The target is sulfite reductase from Shewanella, possibly a single domain of it.

Target sequence: MMKMRVIAVIAAGLFSVATQAADGEAIYNKSCMFCHASGVGGAPRAHDEAAWKSLMDKGMPSLLQAVKEGKGNMPPKAMCSSCSDDDYKASIEFMAKKKAK

Starting binder: QTFFELRKEGMDEILRWVIRRRNKYQRLVDEGKASARDRRKLRGAQKQLRDFKRFFQDLLREHPDEPALREVYERYLQ

Backbone model:
């Protein structure tokens, strides 16, 4: 009985951590929006279907490398030192989606 | 706290980075050390600053009573 209660507590803790998984829209609003909302400095605009189809064709590993290293007018790590690879992936996927009008 | 107050630090960080990058390439040009690639990067950074200035001018027009937004504009883009 005590072993099962210890497991249940650990599982509850893991469940709470899992509910804090990457939120692409939140990451976008924090770190990407300043350039990608309006296309500042030639940034591909979020939800521009044609631009992001072309970028996604390069593959997610290539896009992740570009965000983390920086490219042209895009700063390294998008100025987000706390972002994980999953955070960047979620933000990229958010920007690549066609937005409902 | 407003949307702009929450994001003031991010706006500060981005604009400092763009300005430092523009100044880096401008110095290479001024010293006669800039490659063709460096000159392209300078033009890109200059465009980025012009785009930010226009973006913030539009934001200030739409949100005239936002001190965080006005402070960032006056410090970096005026």
């Amino acid at each position: 009985m005590m072993k099962m209660r210890v497991i249940a507590v650990i599982a509850a803790g893991l469940f709470s951590v899992a509910t804090q998984a990457a939120d692409g829209e939140a990451i976008y609003n924090k770190s990407c929006m300043f350039c990608h909302a309006s296309g500042v400095g030639g940034a591909p605009r979020a939800h521009d279907e044609a631009a992001w189809k072309s970028l996604m064709d390069k593959g997610m590993p290539s896009l992740l490398q570009a965000v983390k290293e920086g490219k042209g007018n895009m700063p390294p790590k998008a100025m987000c030192s706390s972002c994980s690879d999953d955070d960047y992936k979620a933000s990229i996927e958010f920007m690549a989606k066609k937005k409902a009008k | 706290q407003t949307f702009f107050e929450l994001r003031k630090e991010g706006m500060d960080e981005i604009l400092r980075w763009v300005i430092r990058r523009r100044n880096k390439y401008q110095r290479l040009v001024d010293e006669g050390k800039a490659s063709a690639r460096d000159r392209r990067k300078l033009r890109g950074a200059q465009k980025q600053l012009r785009d930010f200035k226009r973006f913030f001018q539009d934001l200030l027009r739409e949100h005239p009573d936002e001190p965080a937004l006005r402070e960032v504009y006056e410090r970096y883009l005026q």

All structures and binding effects here are computed estimates that only experiments could confirm.

## Gly44→Ser and Gln48→His

On the binder's second helix, Gly44 hydrogen-bonds through its backbone to target Asn73. Gln48 touches target Gly41 and Asn73 and bonds to the latter's backbone. What is the predicted verdict on Gly44→Ser with Gln48→His?

Result: Detrimental, so the starting design remains the running best. The mutant cannot be placed reliably on the target, and neither mutation can be blamed alone.

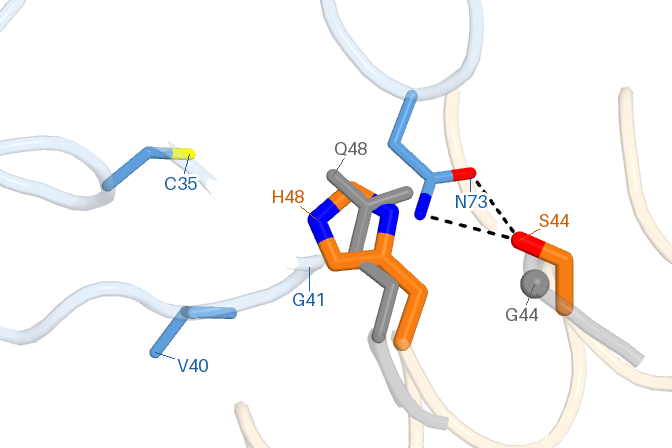
Gly44→Ser and Gln48→His near target Gly41 and Asn73, with old side chains gray, new ones orange and target residues blue. Here and below, any dashes link polar atoms that lie close in one sampled model; only those that persist from model to model count as bonds in the text.

## Ile14→Trp

Ile14, on the binder's first helix, rests against target Pro75. Is the Ile14→Trp mutant predicted to bind more poorly than the running best?

Result: Yes, far more poorly. No dependable bound structure emerges, perhaps because the large indole ring has too little room.

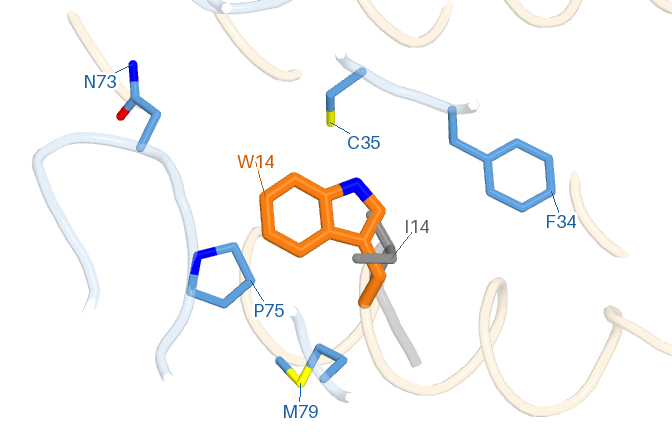
Ile14→Trp beside target Phe34, Pro75 and Met79.

## Asp51→Tyr

Binder Asp51, on the second helix, touches target Val40 and hydrogen-bonds to the backbone of target Gly41. Claim: the Asp51→Tyr mutant and the running best bind about equally. True or false?

Result: False; predicted binding is far worse, and the mutant's placement is uncertain. A bulky tyrosine probably cannot reproduce the short carboxylate's bond to this loop.

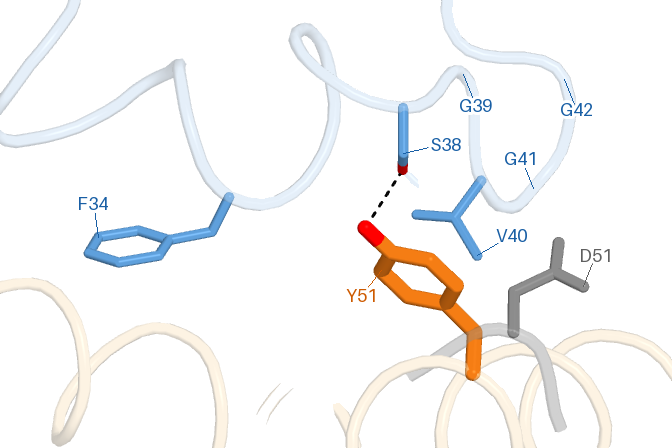
Asp51→Tyr at the target loop from Gly39 to Gly42.

## Ile14→Leu

Ile14→Leu reshapes the binder side chain that meets target Pro75 without changing its size. What is the predicted verdict?

Result: Beneficial, and the mutant becomes the running best. Leu14 contacts target Phe34 instead, while binder Phe55 gains target Phe34 and Val40. Branching farther from the backbone may give a better fit against the aromatic ring.

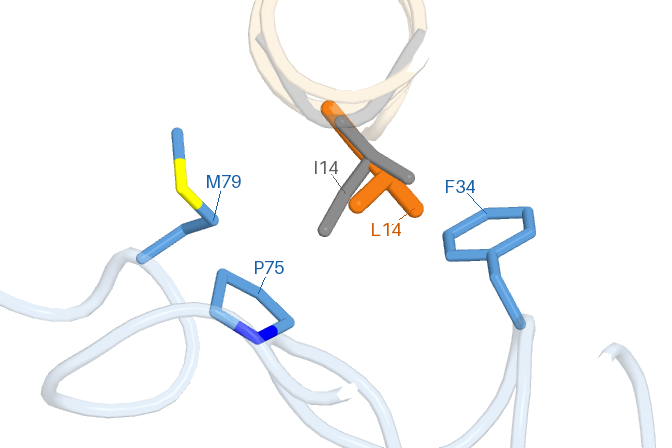
Ile14→Leu among target Phe34, Pro75 and Met79.

## Phe55→Val

Phe55, on the binder's second helix, now touches target Phe34, Ser38 and Val40. Is the Phe55→Val mutant expected to be a poorer binder than the running best?

Result: No, a better one, and the mutation is kept. Val55 only grazes target Ser38 and Val40. The contacts do not explain the gain, though the ring may have been crowding the interface.

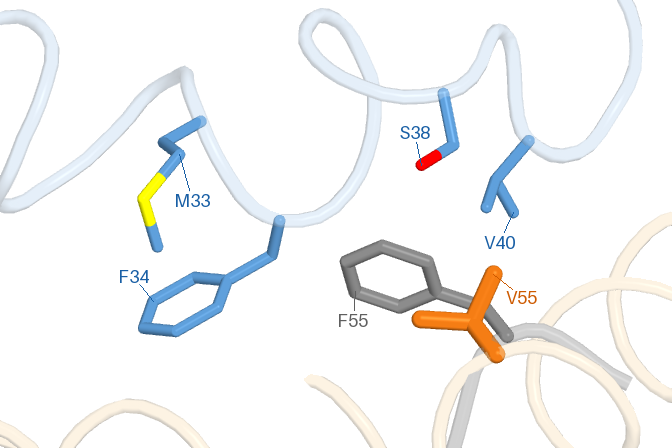
Phe55→Val near target Phe34, Ser38 and Val40.

## Asp51→Leu

Asp51→Leu puts a hydrocarbon where the binder touches target Val40 and bonds to target Gly41. Claim: this mutant binds about as well as the running best. True or false?

Result: False; it is predicted to bind far worse, with no well-defined complex. Leucine and tyrosine both fare badly, suggesting that the loop's backbone needs a compact hydrogen-bond acceptor.

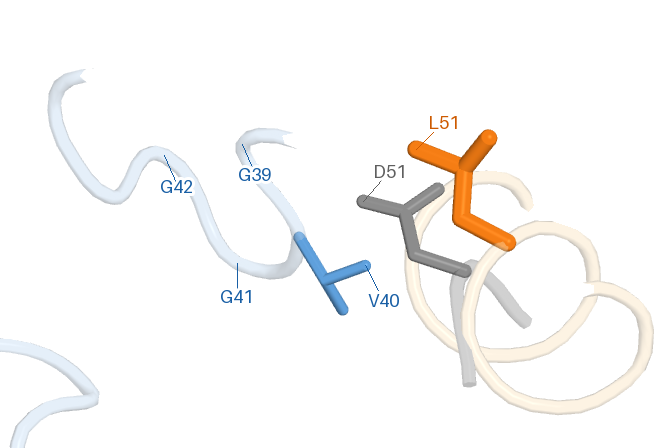
Asp51→Leu beside target Val40 and Gly41.

## Phe52→Trp

Binder Phe52, on the second helix, nestles against target Phe34, Cys35 and Val40. What is the computed verdict on Phe52→Trp?

Result: Strongly detrimental. The binder's position becomes uncertain. Tryptophan is also aromatic, but its extra ring is probably too large for this hydrophobic patch.

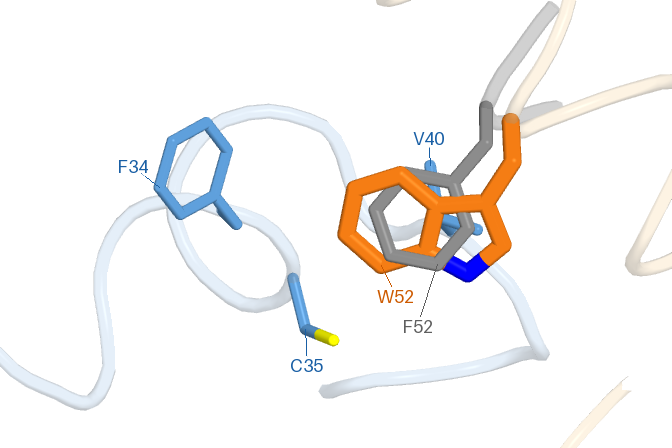
Phe52→Trp with target Phe34, Cys35 and Val40.

## Gly10→Glu

Gly10, on the binder's first helix, makes no consistent contact with the target. Is the Gly10→Glu mutant predicted to bind more poorly than the running best?

Result: No, better, and it is carried forward. Glu10 lies against target Lys30 and Phe34, although binder Arg7 loses its bond to the backbone of target Asn29. Glutamate may complement the lysine's charge and steady the helix better than flexible glycine.

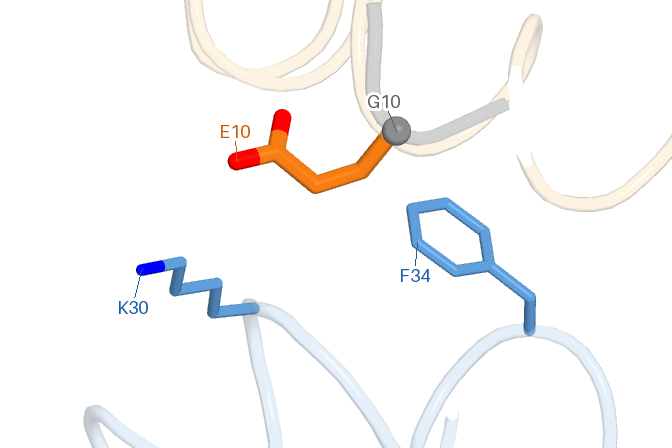
Gly10→Glu beside target Lys30 and Phe34.

## Gly44→Ala

Binder Gly44 uses its backbone to bond to target Asn73. Claim: the Gly44→Ala mutant and the running best bind about equally. True or false?

Result: True, as modelled, so the running best is unchanged. Ala44 makes the same bond, and its methyl group seems to be tolerated. This casts suspicion on His48 in the earlier double mutant, though Ser44 is not tested alone.

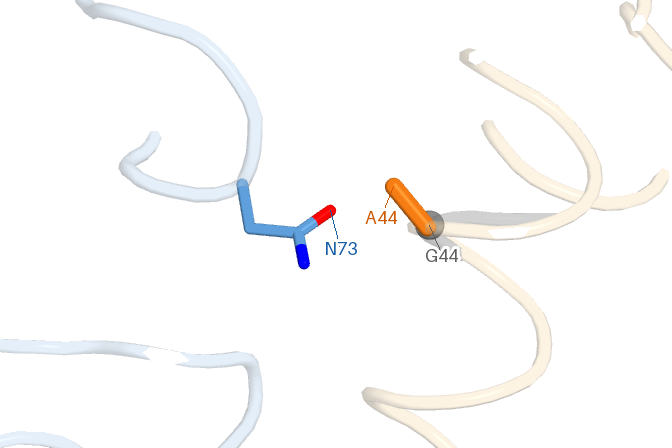
Gly44→Ala next to target Asn73.

## Arg7→Met

Arg7, on the binder's first helix, lies against target Lys30 and Phe34. What is the predicted verdict on Arg7→Met?

Result: Detrimental. Met7 keeps both contacts and binder Lys47 gains target Gly41, but binder Glu10 loses target Lys30. Arginine's positive charge may help position that glutamate, one helical turn away.

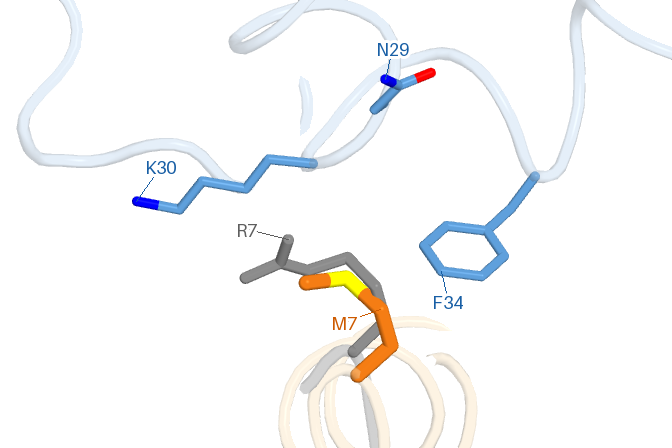
Arg7→Met near target Asn29, Lys30 and Phe34.

## Leu6→Glu and Phe52→His

Binder Leu6, on the first helix, has no lasting target contact, while binder Phe52 meets target Phe34, Cys35 and Val40. Is the mutant with Leu6→Glu and Phe52→His expected to bind more poorly than the running best?

Result: Yes, far more poorly. Glu6 finds no partner, and His52 retains only target Val40. Binder Glu10 loses target Phe34, while binder Arg7 regains its bond to target Asn29. Polar histidine probably suits the hydrophobic patch poorly, but Glu6 may share the blame.

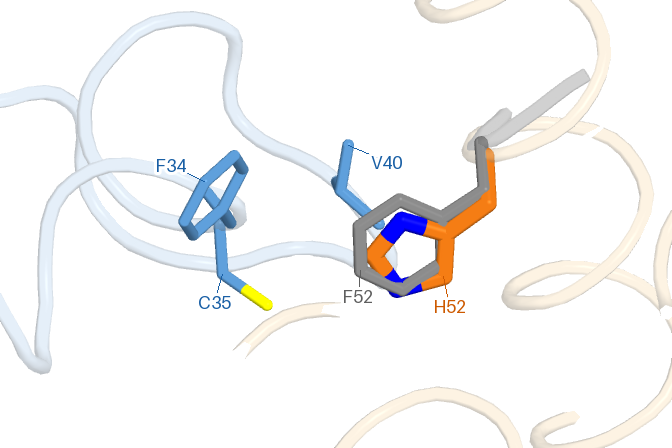
Phe52→His with target Phe34, Cys35 and Val40.

## Phe4→Trp and Gln26→Arg

Neither Phe4 nor Gln26, both on the binder's first helix, touches the target consistently. Claim: the mutant with Phe4→Trp and Gln26→Arg binds about as well as the running best. True or false?

Result: False; it is predicted to bind better, and both mutations are kept. Trp4 reaches target Met33, Arg26 has no regular partner, and binder Lys47 gains target Gly41. The larger ring's reach is a plausible cause, but neither mutation is tested alone.

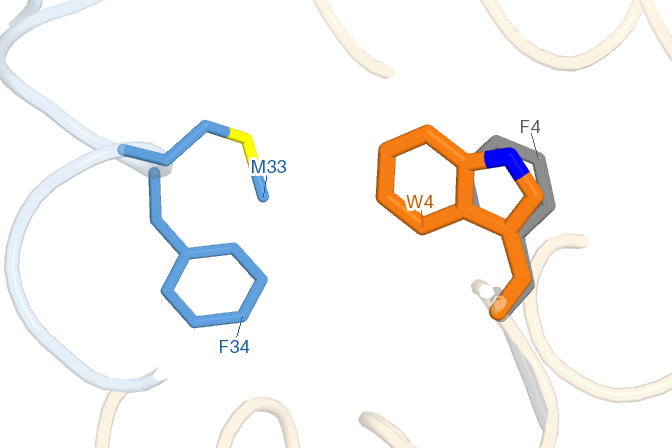
Phe4→Trp beside target Met33 and Phe34.

## Glu13→Leu

Glu13, on the binder's first helix, only brushes target Met79. What is the computed verdict on Glu13→Leu?

Result: Neutral, so Glu13 stays. Leucine makes the same faint contact, suggesting that the position is too peripheral for a hydrophobic side chain to help.

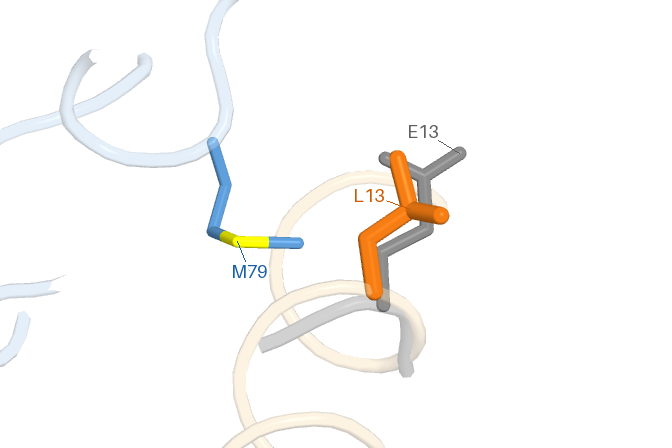
Glu13→Leu near target Met79.

## Trp17→Met

Binder Trp17, on the first helix, spans target Asn73, Pro75, Pro76 and Met79. Is the Trp17→Met mutant predicted to be a poorer binder than the running best?

Result: Yes, a far poorer one, with no reliable bound arrangement. Prolines stack well against aromatic rings, and a slender methionine probably cannot replace that broad surface.

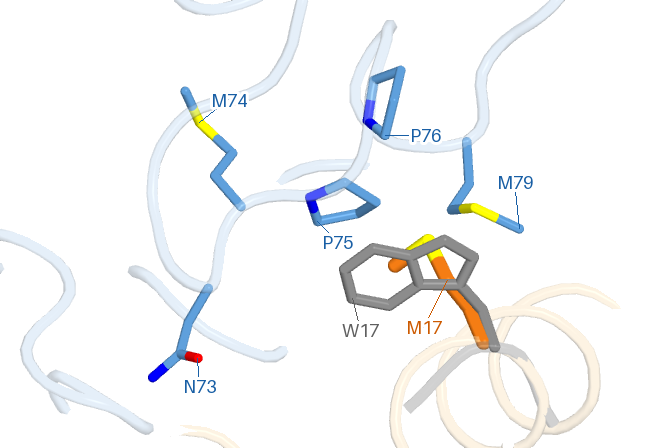
Trp17→Met, laid onto the earlier design's pose, with target Asn73, Pro75, Pro76 and Met79.

## Glu10→Leu

Binder Glu10 sits against target Lys30 and Phe34. Claim: the Glu10→Leu mutant and the running best bind about equally. True or false?

Result: False; predicted binding is worse. Leu10 touches target Ser31, Phe34 and Met79, binder Leu14 also reaches Met79, and binder Arg7 bonds to target Asn29 again. However, binder Phe3, Trp4 and Arg7 lose contact with target Asn29, Met33 and Lys30, respectively. Without glutamate's attraction to the lysine, the helix may settle less favorably.

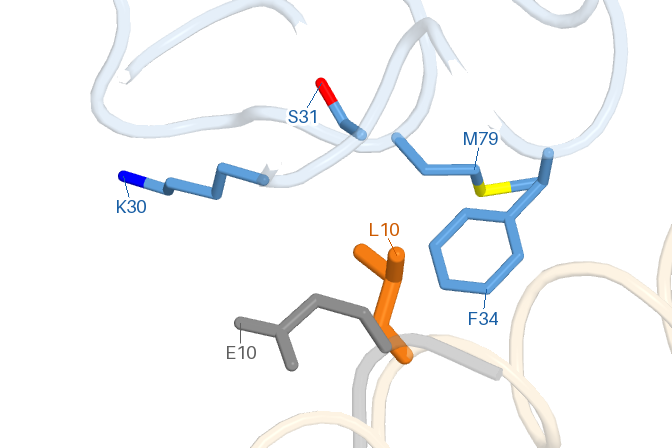
Glu10→Leu among target Lys30, Ser31, Phe34 and Met79.

## Gln48→Ser

Binder Gln48 bridges target Gly41 and Asn73, bonding to the Asn73 backbone. What is the predicted verdict on Gln48→Ser?

Result: Detrimental. Ser48 only skims target Val40, Gly41 and Asn73. Binder Arg21 and Gly44 lose their bonds to Asn73, and binder Arg7 loses target Lys30. Serine seems too short to support the surrounding hydrogen-bond network.

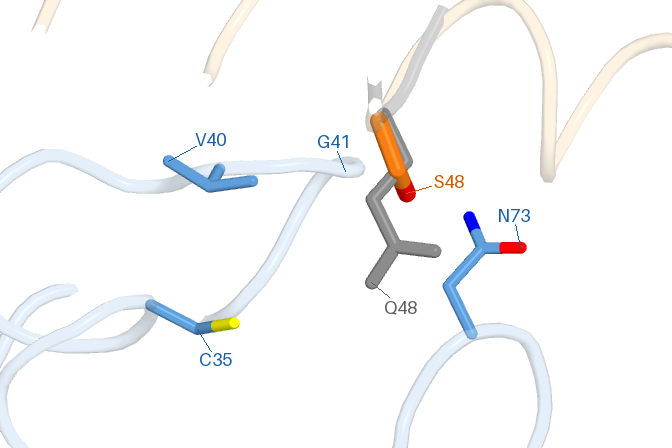
Gln48→Ser near target Val40, Gly41 and Asn73.

## Gly44→Pro

Gly44→Pro places a rigid ring where the binder's backbone bonds to target Asn73. Is this mutant expected to bind more poorly than the running best?

Result: No, about equally, and Gly44 stays. The bond survives, though binder Lys47 loses target Gly41. Proline has no backbone NH, so the bond presumably uses the carbonyl that glycine, alanine and proline share.

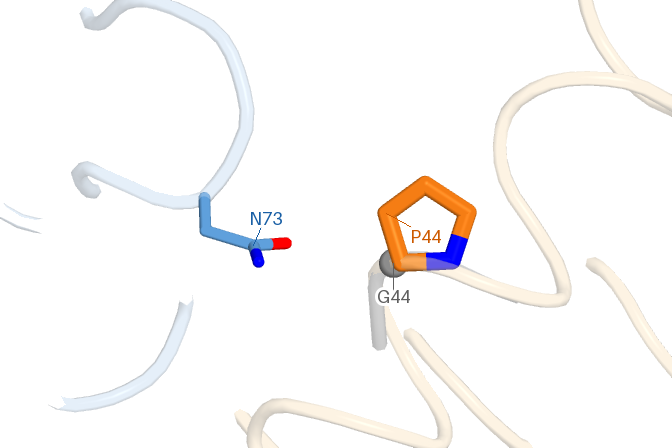
Gly44→Pro next to target Asn73.

## Lys47→Leu

Lys47, on the binder's second helix, leans on target Gly41. Claim: the Lys47→Leu mutant binds about as well as the running best. True or false?

Result: True, by prediction, and the mutation is not kept. Leu47 makes no persistent target contact, so the lysine's contact probably contributes little.

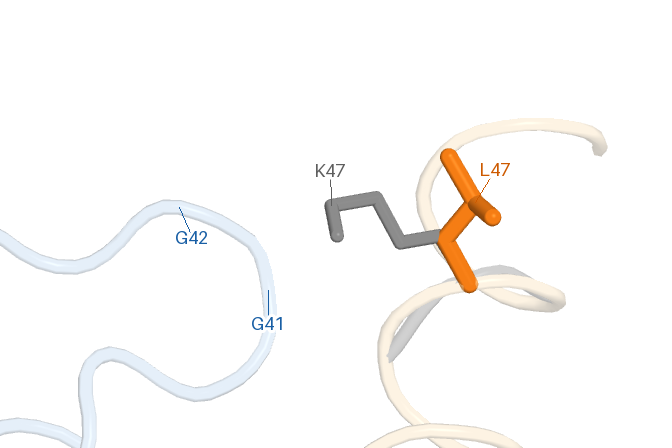
Lys47→Leu beside target Gly41 and Gly42.

## Gln48→Arg

Gln48→Arg puts a longer, charged side chain where the binder touches target Gly41 and bonds to the backbone of target Asn73. What is the computed verdict?

Result: Strongly detrimental. No clear binding mode emerges. Arginine likely cannot match glutamine's fit and hydrogen-bond geometry between the two loops.

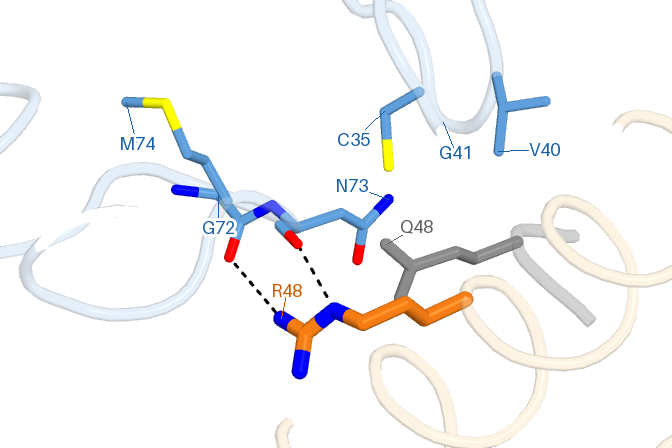
Gln48→Arg among target Val40, Gly41, Gly72 and Asn73.

## What does this target want from a binder?

The overall best design carries Phe4→Trp, Gly10→Glu, Ile14→Leu, Gln26→Arg and Phe55→Val, and is predicted to bind far better than the start, with a confidently modelled interface.

Final binder: QTFWELRKEEMDELLRWVIRRRNKYRRLVDEGKASARDRRKLRGAQKQLRDFKRVFQDLLREHPDEPALREVYERYLQ

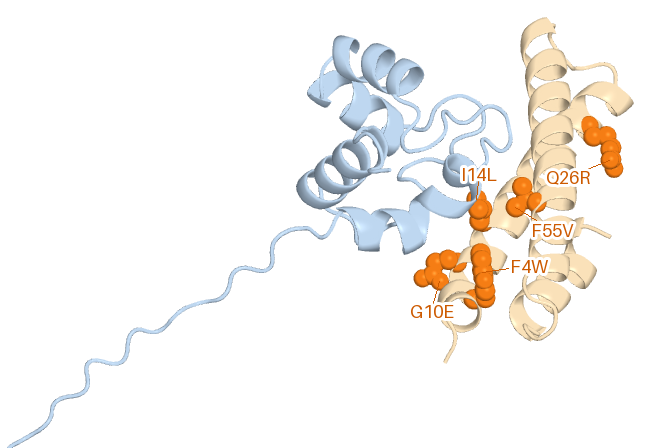
The final complex, with the target pale blue, the binder pale orange and side chains that differ from the start as orange spheres.

The predictions favor close hydrophobic packing around target Phe34, supplied by binder Met11, Leu14 and Phe52, with a small valine at position 55. Binder Phe3 and Trp4 cover target Met33, and the broad ring of binder Trp17 covers target Pro75 and Pro76. Near target Lys30, the binder's charged Arg7 and Glu10 do better than the hydrophobic replacements tried.

At the target's loops, the predictions favor precise hydrogen bonds: binder Asp51 to target Gly41, binder Gln48 to target Asn73, and binder Arg21 to target Gly72 and Asn73. Binder positions 13, 44 and 47 tolerate the single mutations tried.

In the binder, the predictions argue against tryptophan at 14 or 52, losing the ring at 17, replacing Asp51 with a hydrophobic or aromatic residue, shortening or lengthening Gln48, and probably placing a polar ring at 52.